# A minibinder against an Emticicia Immunity protein 30 domain-containing protein

The target is an Immunity protein 30 domain-containing protein from unclassified Emticicia, possibly a single domain of it.

Target sequence: MNPQLNKESIINARQLTNDQDYQVFEEIAQLSNQGTLTIEDFDTICHGFYDDSEDFDFLSEGLSECLNRIMEGYPIETYVEKLVDAIEIFNDHAIMSYGFILSQWFIDEEKRTILSGLINRKSEETKEIFRRVLNEQIAFYNNYDGLGYMAGSANKLLQGIK

Starting minibinder: MTRAERRLFYDFKRAVFPVRLYAFYLMTDSGRSPDEAFEAFRDALEGIPARFLEDLDRLRRRSR

This is the structural model for those sequences.
Amino acid sequence: MNPQLNKESIINARQLTNDQDYQVFEEIAQLSNQGTLTIEDFDTICHGFYDDSEDFDFLSEGLSECLNRIMEGYPIETYVEKLVDAIEIFNDHAIMSYGFILSQWFIDEEKRTILSGLINRKSEETKEIFRRVLNEQIAFYNNYDGLGYMAGSANKLLQGIK
Amino acid sequence: MTRAERRLFYDFKRAVFPVRLYAFYLMTDSGRSPDEAFEAFRDALEGIPARFLEDLDRLRRRSR
């Protein structure tokens, strides 16, 4: 059976209040494991992230693996561009989820340079969303003694947004 | 597990994940010896479970 991705089904299920909701995302994981998701499915998958979900750990891990699988084989620059362009999909119900995903990229100086270049081409409204995301990440990292490098890396990206 | 407890556990995971990326950096790019990199990694990781357990205990006392 080839279940089709459906944005509305994903949005309706991401609260994860019953077994049928989980089934929606388990079927997405099956499509991902079969290798049938493509870059044209990236934005649809992004609609599954939801900070107020009853089981946001399940969503965060599962959907991130799907995105990584979709972008496997693409240049890093292509993945970063897709992620930067997708921030409007995460705003404003999945800002924490987006910040966590983005953190995998801003720890590295080379990827930070790519990120800041792409972010700086966006509208001032979109840049402000990125600033909000980064400030939340900095505040989060400052709660832990061992994460000063991450707070510093996030701040370097933040200072790079003109 | 309550919703508040699930959020706390998610925050624990969010804190642990970048320690792995930081460890990779220390071992490859920082100019530190392997022993220095490993100790810095261990020190960063060690504080995170303690913070989680403190927060969990605090949350559970407030709910009793």

All structures and effects described here were computed, and none was measured experimentally.

## Helix 1 and the target's acidic patch

The first variant was K13Y/F17E. Binder K13 had formed salt bridges with target D57 and E61, and F17 had lain against target F100 and Q104. Predicted binding was essentially unchanged, so the starting sequence remained the working design. Y13 packed against target E61 and F100, E17 kept only F100, and binder R14 gained a hydrogen bond to target Q137. These gains may have offset the lost salt bridges.

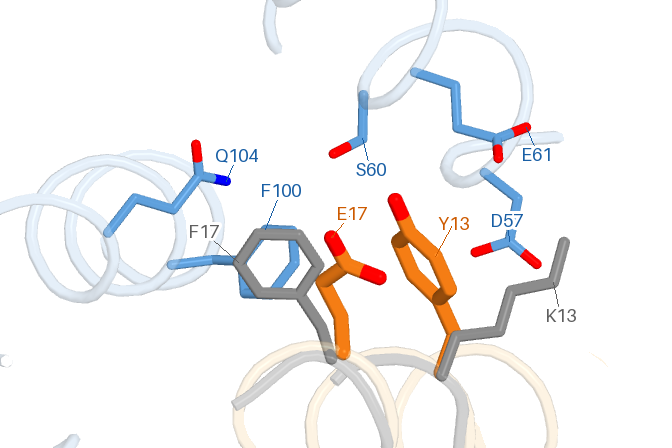
K13Y/F17E near target D57, E61, F100 and Q104, with old side chains gray, new ones orange and target residues blue. Here and below, any dashes link polar atoms that lie close in one sampled model; the discussion ignores those that don't recur across predictions.

R7D reversed the charge of a binder residue that had hydrogen-bonded to the backbone of target D51 and touched F56 and M96. It was predicted to be neutral and was not kept. D7 made no lasting contact, but the binder shifted and its R14 reached target D51 and F56, perhaps substituting for R7.

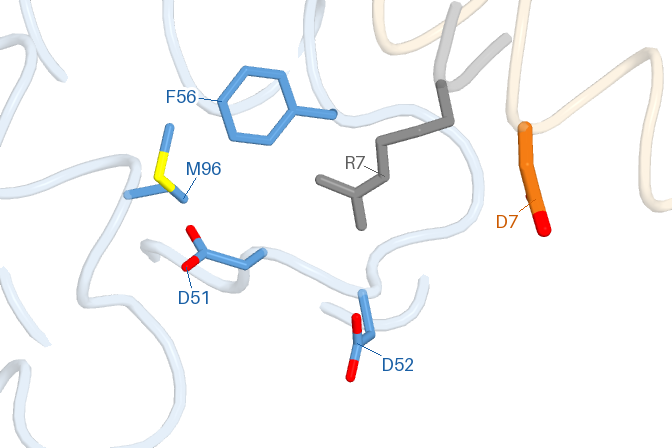
R7D with target D51, D52, F56 and M96.

In R3N/L21M, the original R3 had paired with target D52 and E54, and L21 had rested on target Q104 and I107. This variant came out about level in the prediction and was set aside. N3 lost contact and M21 retained only Q104. The binder moved again, bringing its R14 to target D51 and F56, which may have cushioned the losses.

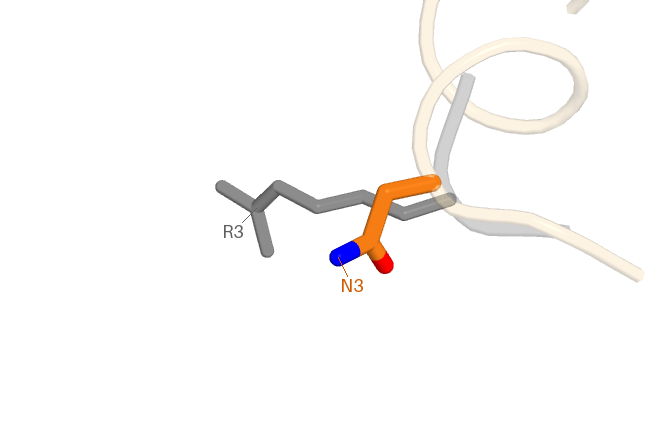
R3N, with the old binder superimposed on the new pose and no target residue near enough to draw.

## The far end of helix 1 and the Y144 loop

P18G/Y25H replaced a binder proline that had touched target M150 and a tyrosine with no consistent partner. The pair came out far ahead in the prediction and became the working design. G18 only grazed target L147 and M150, while H25 packed against target I107 and Y149 and hydrogen-bonded to Y149. Binder V19 now reached target L147, L21 reached M150, and R14 formed a salt bridge with E136. Proline disrupts helical hydrogen bonding, so removing it may have let the helix settle closer, while histidine supplied a ring able to both pack and hydrogen-bond. Neither mutation was tested alone.

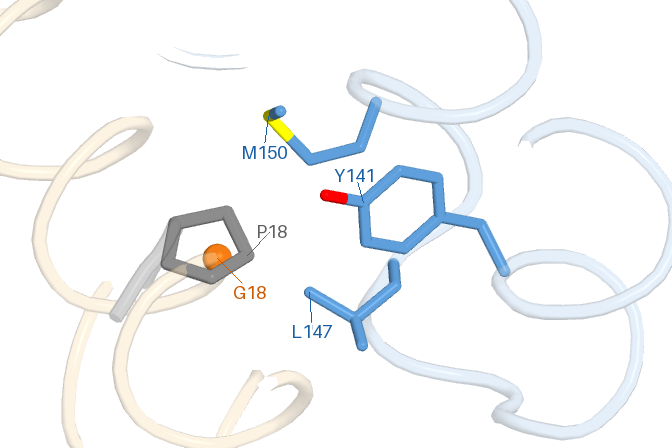
P18G with target Y141, L147 and M150.

Next came R7A/R51K. Binder R7 had been touching target F56 and M96, while R51, on helix 3, had lain against target N143 and Y144 and hydrogen-bonded to the N143 backbone. Predicted binding stayed about the same, and neither mutation was retained. A7 just brushed F56, and K51 kept the packing without the hydrogen bond. Both arginines appeared replaceable.

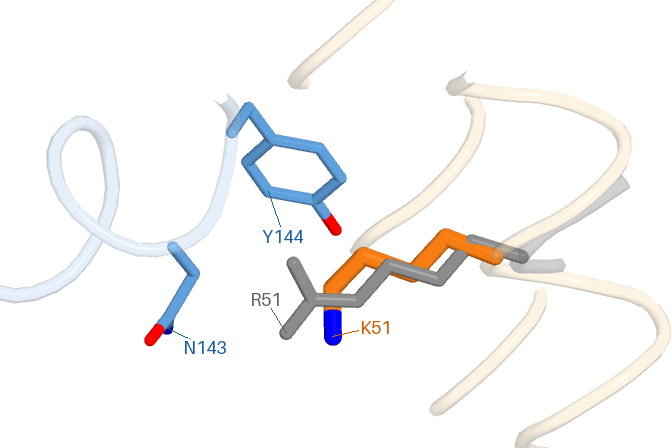
R51K with target N143 and Y144.

## The central aromatic patch and its flanks

R14N shortened a binder side chain that had packed on target F100 and F140 and paired with E136. It was predicted to be deleterious and was dropped. N14 still touched both rings, but the salt bridge disappeared and binder F17 lost target F100. A short polar amide probably offered neither the charge nor enough nonpolar surface for this patch.

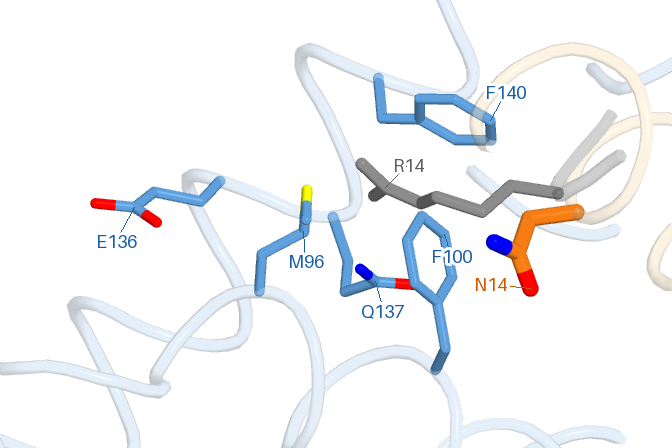
R14N with target M96, F100, E136, Q137 and F140.

R6I/A44Y altered binder R6, which had hydrogen-bonded to the backbone of target E54, and A44 on helix 2, which sat against target G146. The variant came out far behind in the prediction and was discarded. It gave no reliable binding pose, so its contacts could not be interpreted. Isoleucine cannot make a side-chain hydrogen bond, and tyrosine may have crowded the G146 loop; either could have contributed.

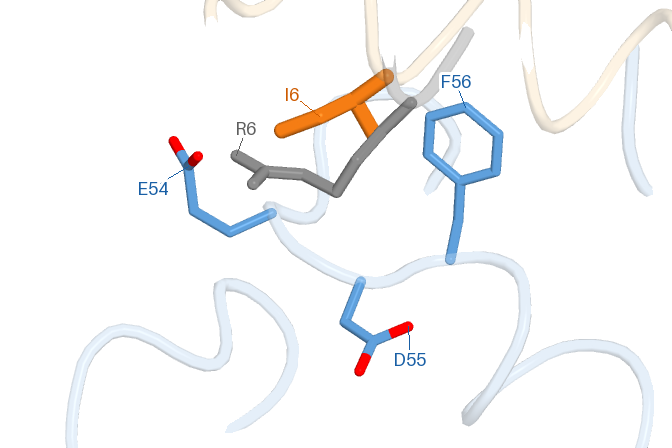
R6I with target E54, D55 and F56.

Y10R replaced a binder ring that had contacted target F56, D57, S60 and M96, with a hydrogen bond to S60. Predicted binding was improved, and R10 joined the working design. It still packed on target F56 and M96, while adding a salt bridge to D52 and a hydrogen bond to the D51 backbone. Arginine likely suited this boundary because its stem could cover nonpolar residues while its tip reached the acidic loop. The gain came despite binder R3 and R6 losing hydrogen bonds to that loop.

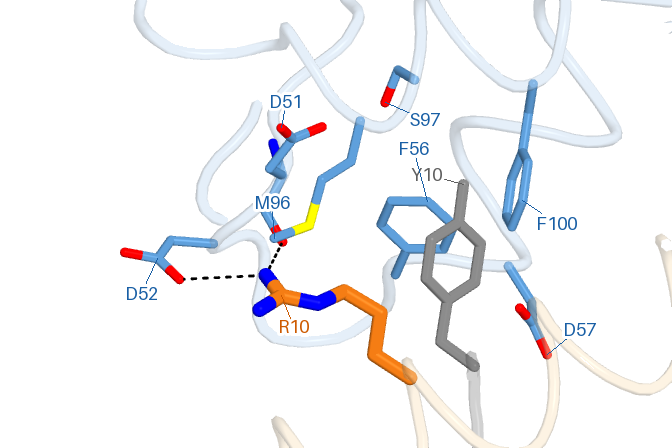
Y10R with target D51, D52, F56, D57, M96 and F100.

In D11E/K13M, binder D11 had rested on target F140, and K13 had formed a salt bridge with target D57. Predicted binding was sharply reduced, so the working design stood. E11 made only glancing contact with target F140 and Y144, and M13 touched D57 without a charge to pair with it. Since K13Y/F17E had tolerated losing the lysine, the longer acid at position 11 was a plausible culprit, though it was not isolated.

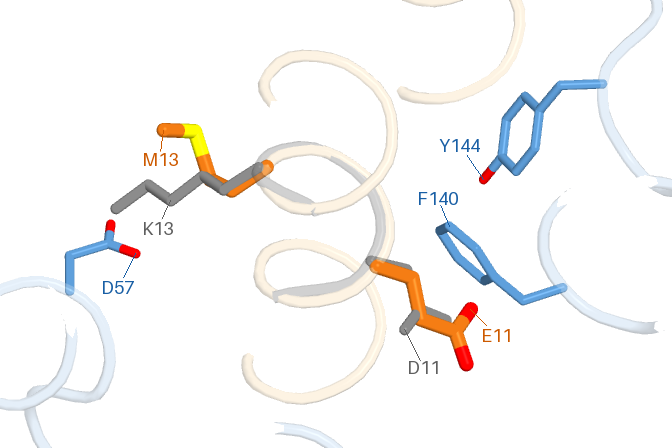
D11E/K13M with target D57, F140 and Y144.

K13Y/F17Q also changed the binder lysine paired with target D57, along with the phenylalanine touching target F100 and Q104. This combination came out ahead in the prediction and was carried forward. Y13 lay against target F56 and D57, Q17 kept F100, and binder R14 gained a hydrogen bond to target Q137. The tyrosine may have extended the packing around F56. Uncharged glutamine might also suit this acidic target better than the glutamate of the neutral K13Y/F17E, but the two pairs were tested in different backgrounds.

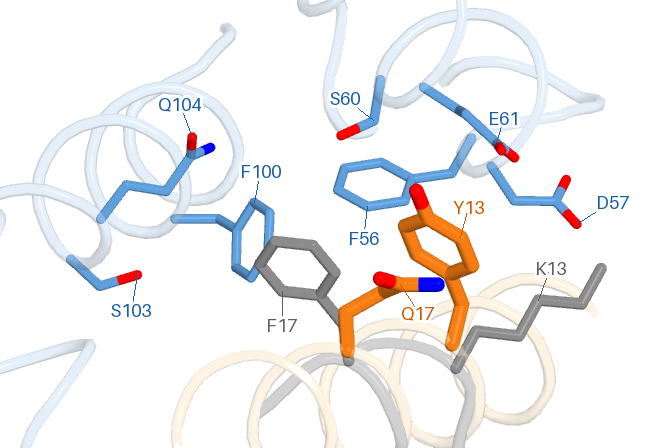
K13Y/F17Q with target F56, D57, E61, F100 and Q104.

R14L/V19A followed. Binder R14 now touched target F56, M96 and F140 and made polar contacts with E136 and Q137, while V19 lay on target L147. The pair was predicted to be neutral and was not adopted. L14 lost the polar contacts but packed on target F56, M96, F100 and F140, and A19 scarcely reached L147. Compared with R14N, this suggested that hydrophobic packing could compensate for the lost charge.

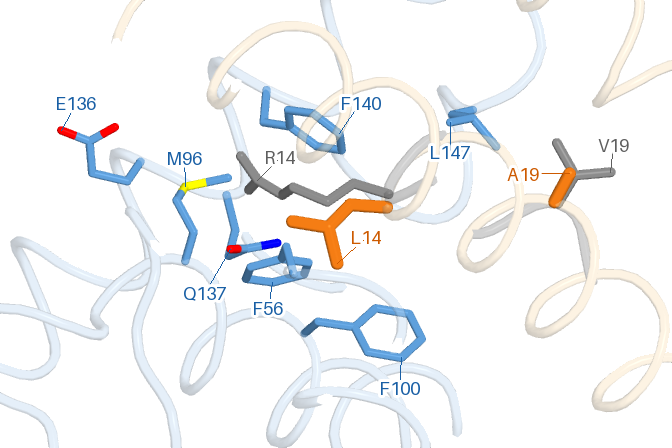
R14L/V19A with target F56, M96, F100, E136, F140 and L147.

## Around target Y149 and G146

M1K/Y22L changed the binder's first residue, which only skimmed target E54, and a tyrosine resting on target Y149. Predicted binding was reduced, and the variant was dropped. K1 remained marginal and L22 still touched Y149. The contacts did not explain the decline, although leucine may have been a poorer partner for an aromatic ring.

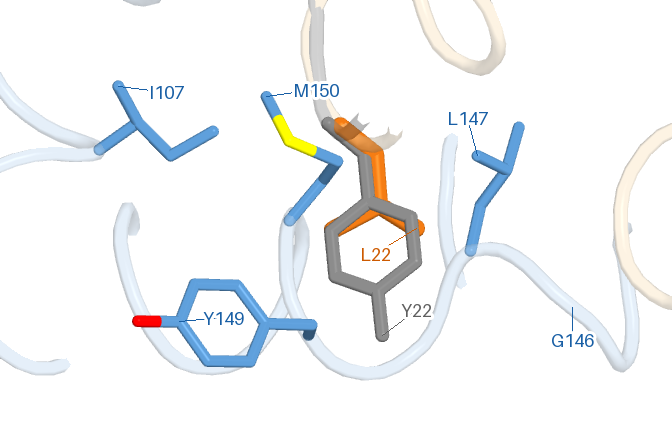
Y22L with target I107, L147, Y149 and M150.

Y22L/R51K combined the same substitution opposite target Y149 with a change to the binder arginine that touched target Y144 and hydrogen-bonded to the N143 backbone. It came out behind in the prediction, leaving the working design in place. L22 again touched Y149, and K51 packed on N143 and Y144 without the hydrogen bond. Binder R6 also lost its salt bridge to target E54, and R14 its hydrogen bond to target Q137. Y22L, common to both declines, was the likelier cause.

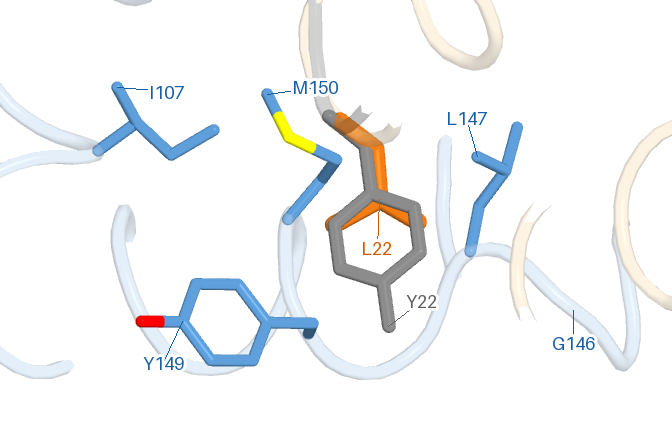
Y22L, from the Y22L/R51K variant, with target I107, L147, Y149 and M150.

A40L enlarged a residue on binder helix 2 that had no regular contact with the target. The mutation was predicted to be deleterious and was not kept. L40 made no lasting contact either, so the interface offered no explanation. The larger side chain might have disturbed packing between the binder's own helices.

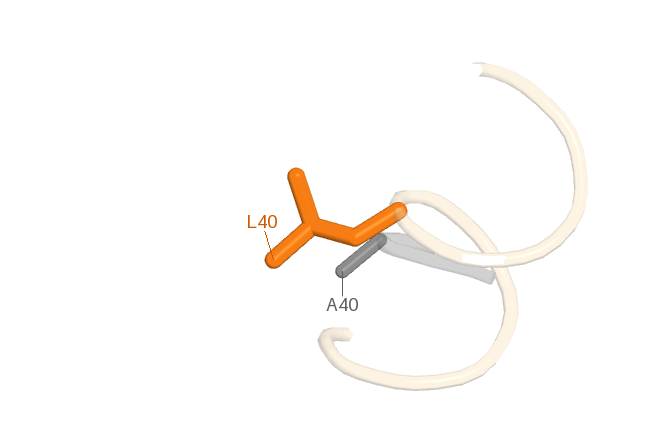
A40L, with no target residue near enough to draw.

In R3A/A44I, binder R3 had paired with target D52 and A44 had sat against target G146. Predicted binding was greatly reduced, and the variant was discarded. A3 lost contact, I44 touched target G146 and L147, and binder H25 lost its contact with target D108. Losing R3 had been tolerated in an earlier background, whereas both variants enlarging A44 fell far behind. That pointed to limited room beside G146, although position 44 was never mutated alone.

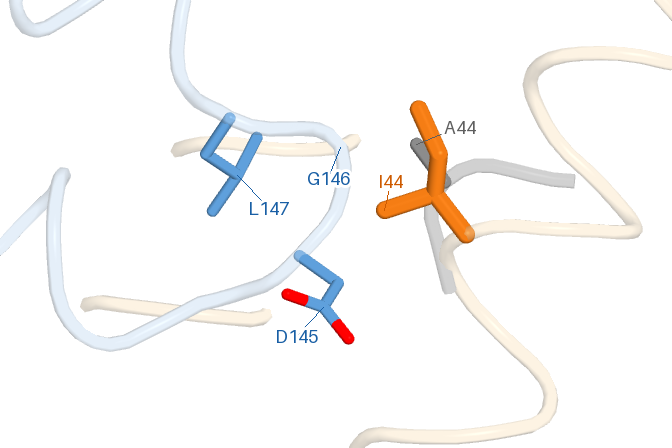
A44I with target D145, G146 and L147.

R51K was then tested alone, replacing the binder arginine that touched target Y144 and hydrogen-bonded to the N143 backbone. Predicted binding was essentially unchanged, and the working design kept R51. K51 still packed on Y144, but the hydrogen bond was lost, as were the same R6 and R14 contacts as in Y22L/R51K. This singled out Y22L as the probable source of that pair's decline.

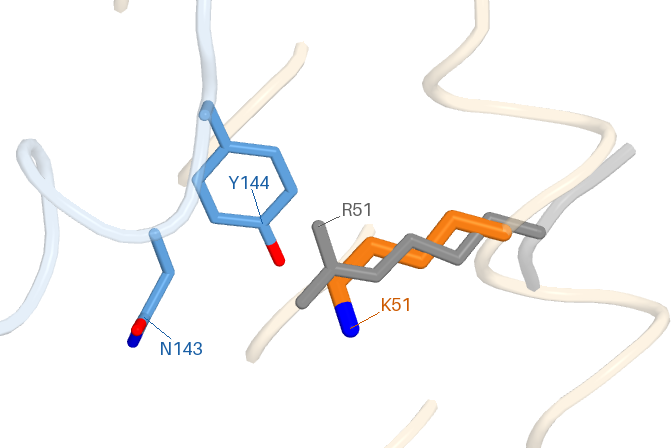
R51K alone, with target N143 and Y144.

## The assembled interface

The best design carried Y10R/K13Y/F17Q/P18G/Y25H. It came out far ahead of the starting design in the prediction, with a confidently modelled interface.

Final minibinder: MTRAERRLFRDFYRAVQGVRLYAFHLMTDSGRSPDEAFEAFRDALEGIPARFLEDLDRLRRRSR

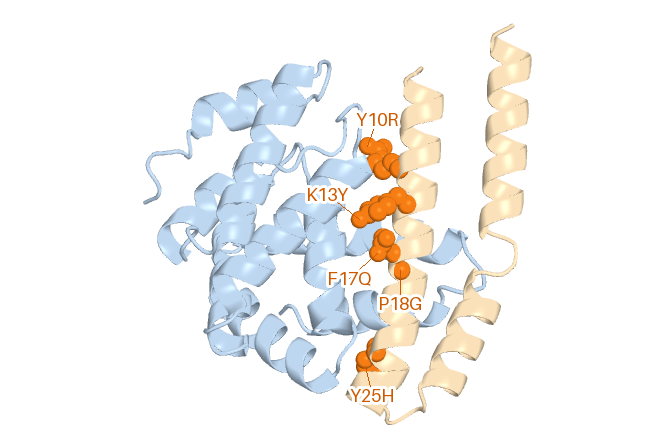
The final complex, with the target pale blue, the binder pale orange and the side chains that differ from the start as orange spheres.

Against this target, the predictions favor a long helix running from the acidic D51–E54 loop, across F56, M96, F100 and F140, to I107 and Y149. Binder position 10 favors arginine, which combines packing with polar contacts to the loop, supported by R3 and R6. Position 14 favors arginine and appears to accept leucine, both offering substantial nonpolar surface. Y13 with Q17, and G18 with H25, are favored as pairs. Position 22 favors an aromatic ring against target Y149. Binder A15, I48 and a long basic residue at 51 cover target Y144, though only position 51 was varied.

The predictions argue against a short polar residue at binder position 14, leucine at 22 or 40, and returning to the P18/Y25 pair. Less certainly, they favor keeping R6, the short D11 and a small residue at 44 facing target G146. Binder D29 remained close to the like-charged target D108, a possible repulsion that no variant tested.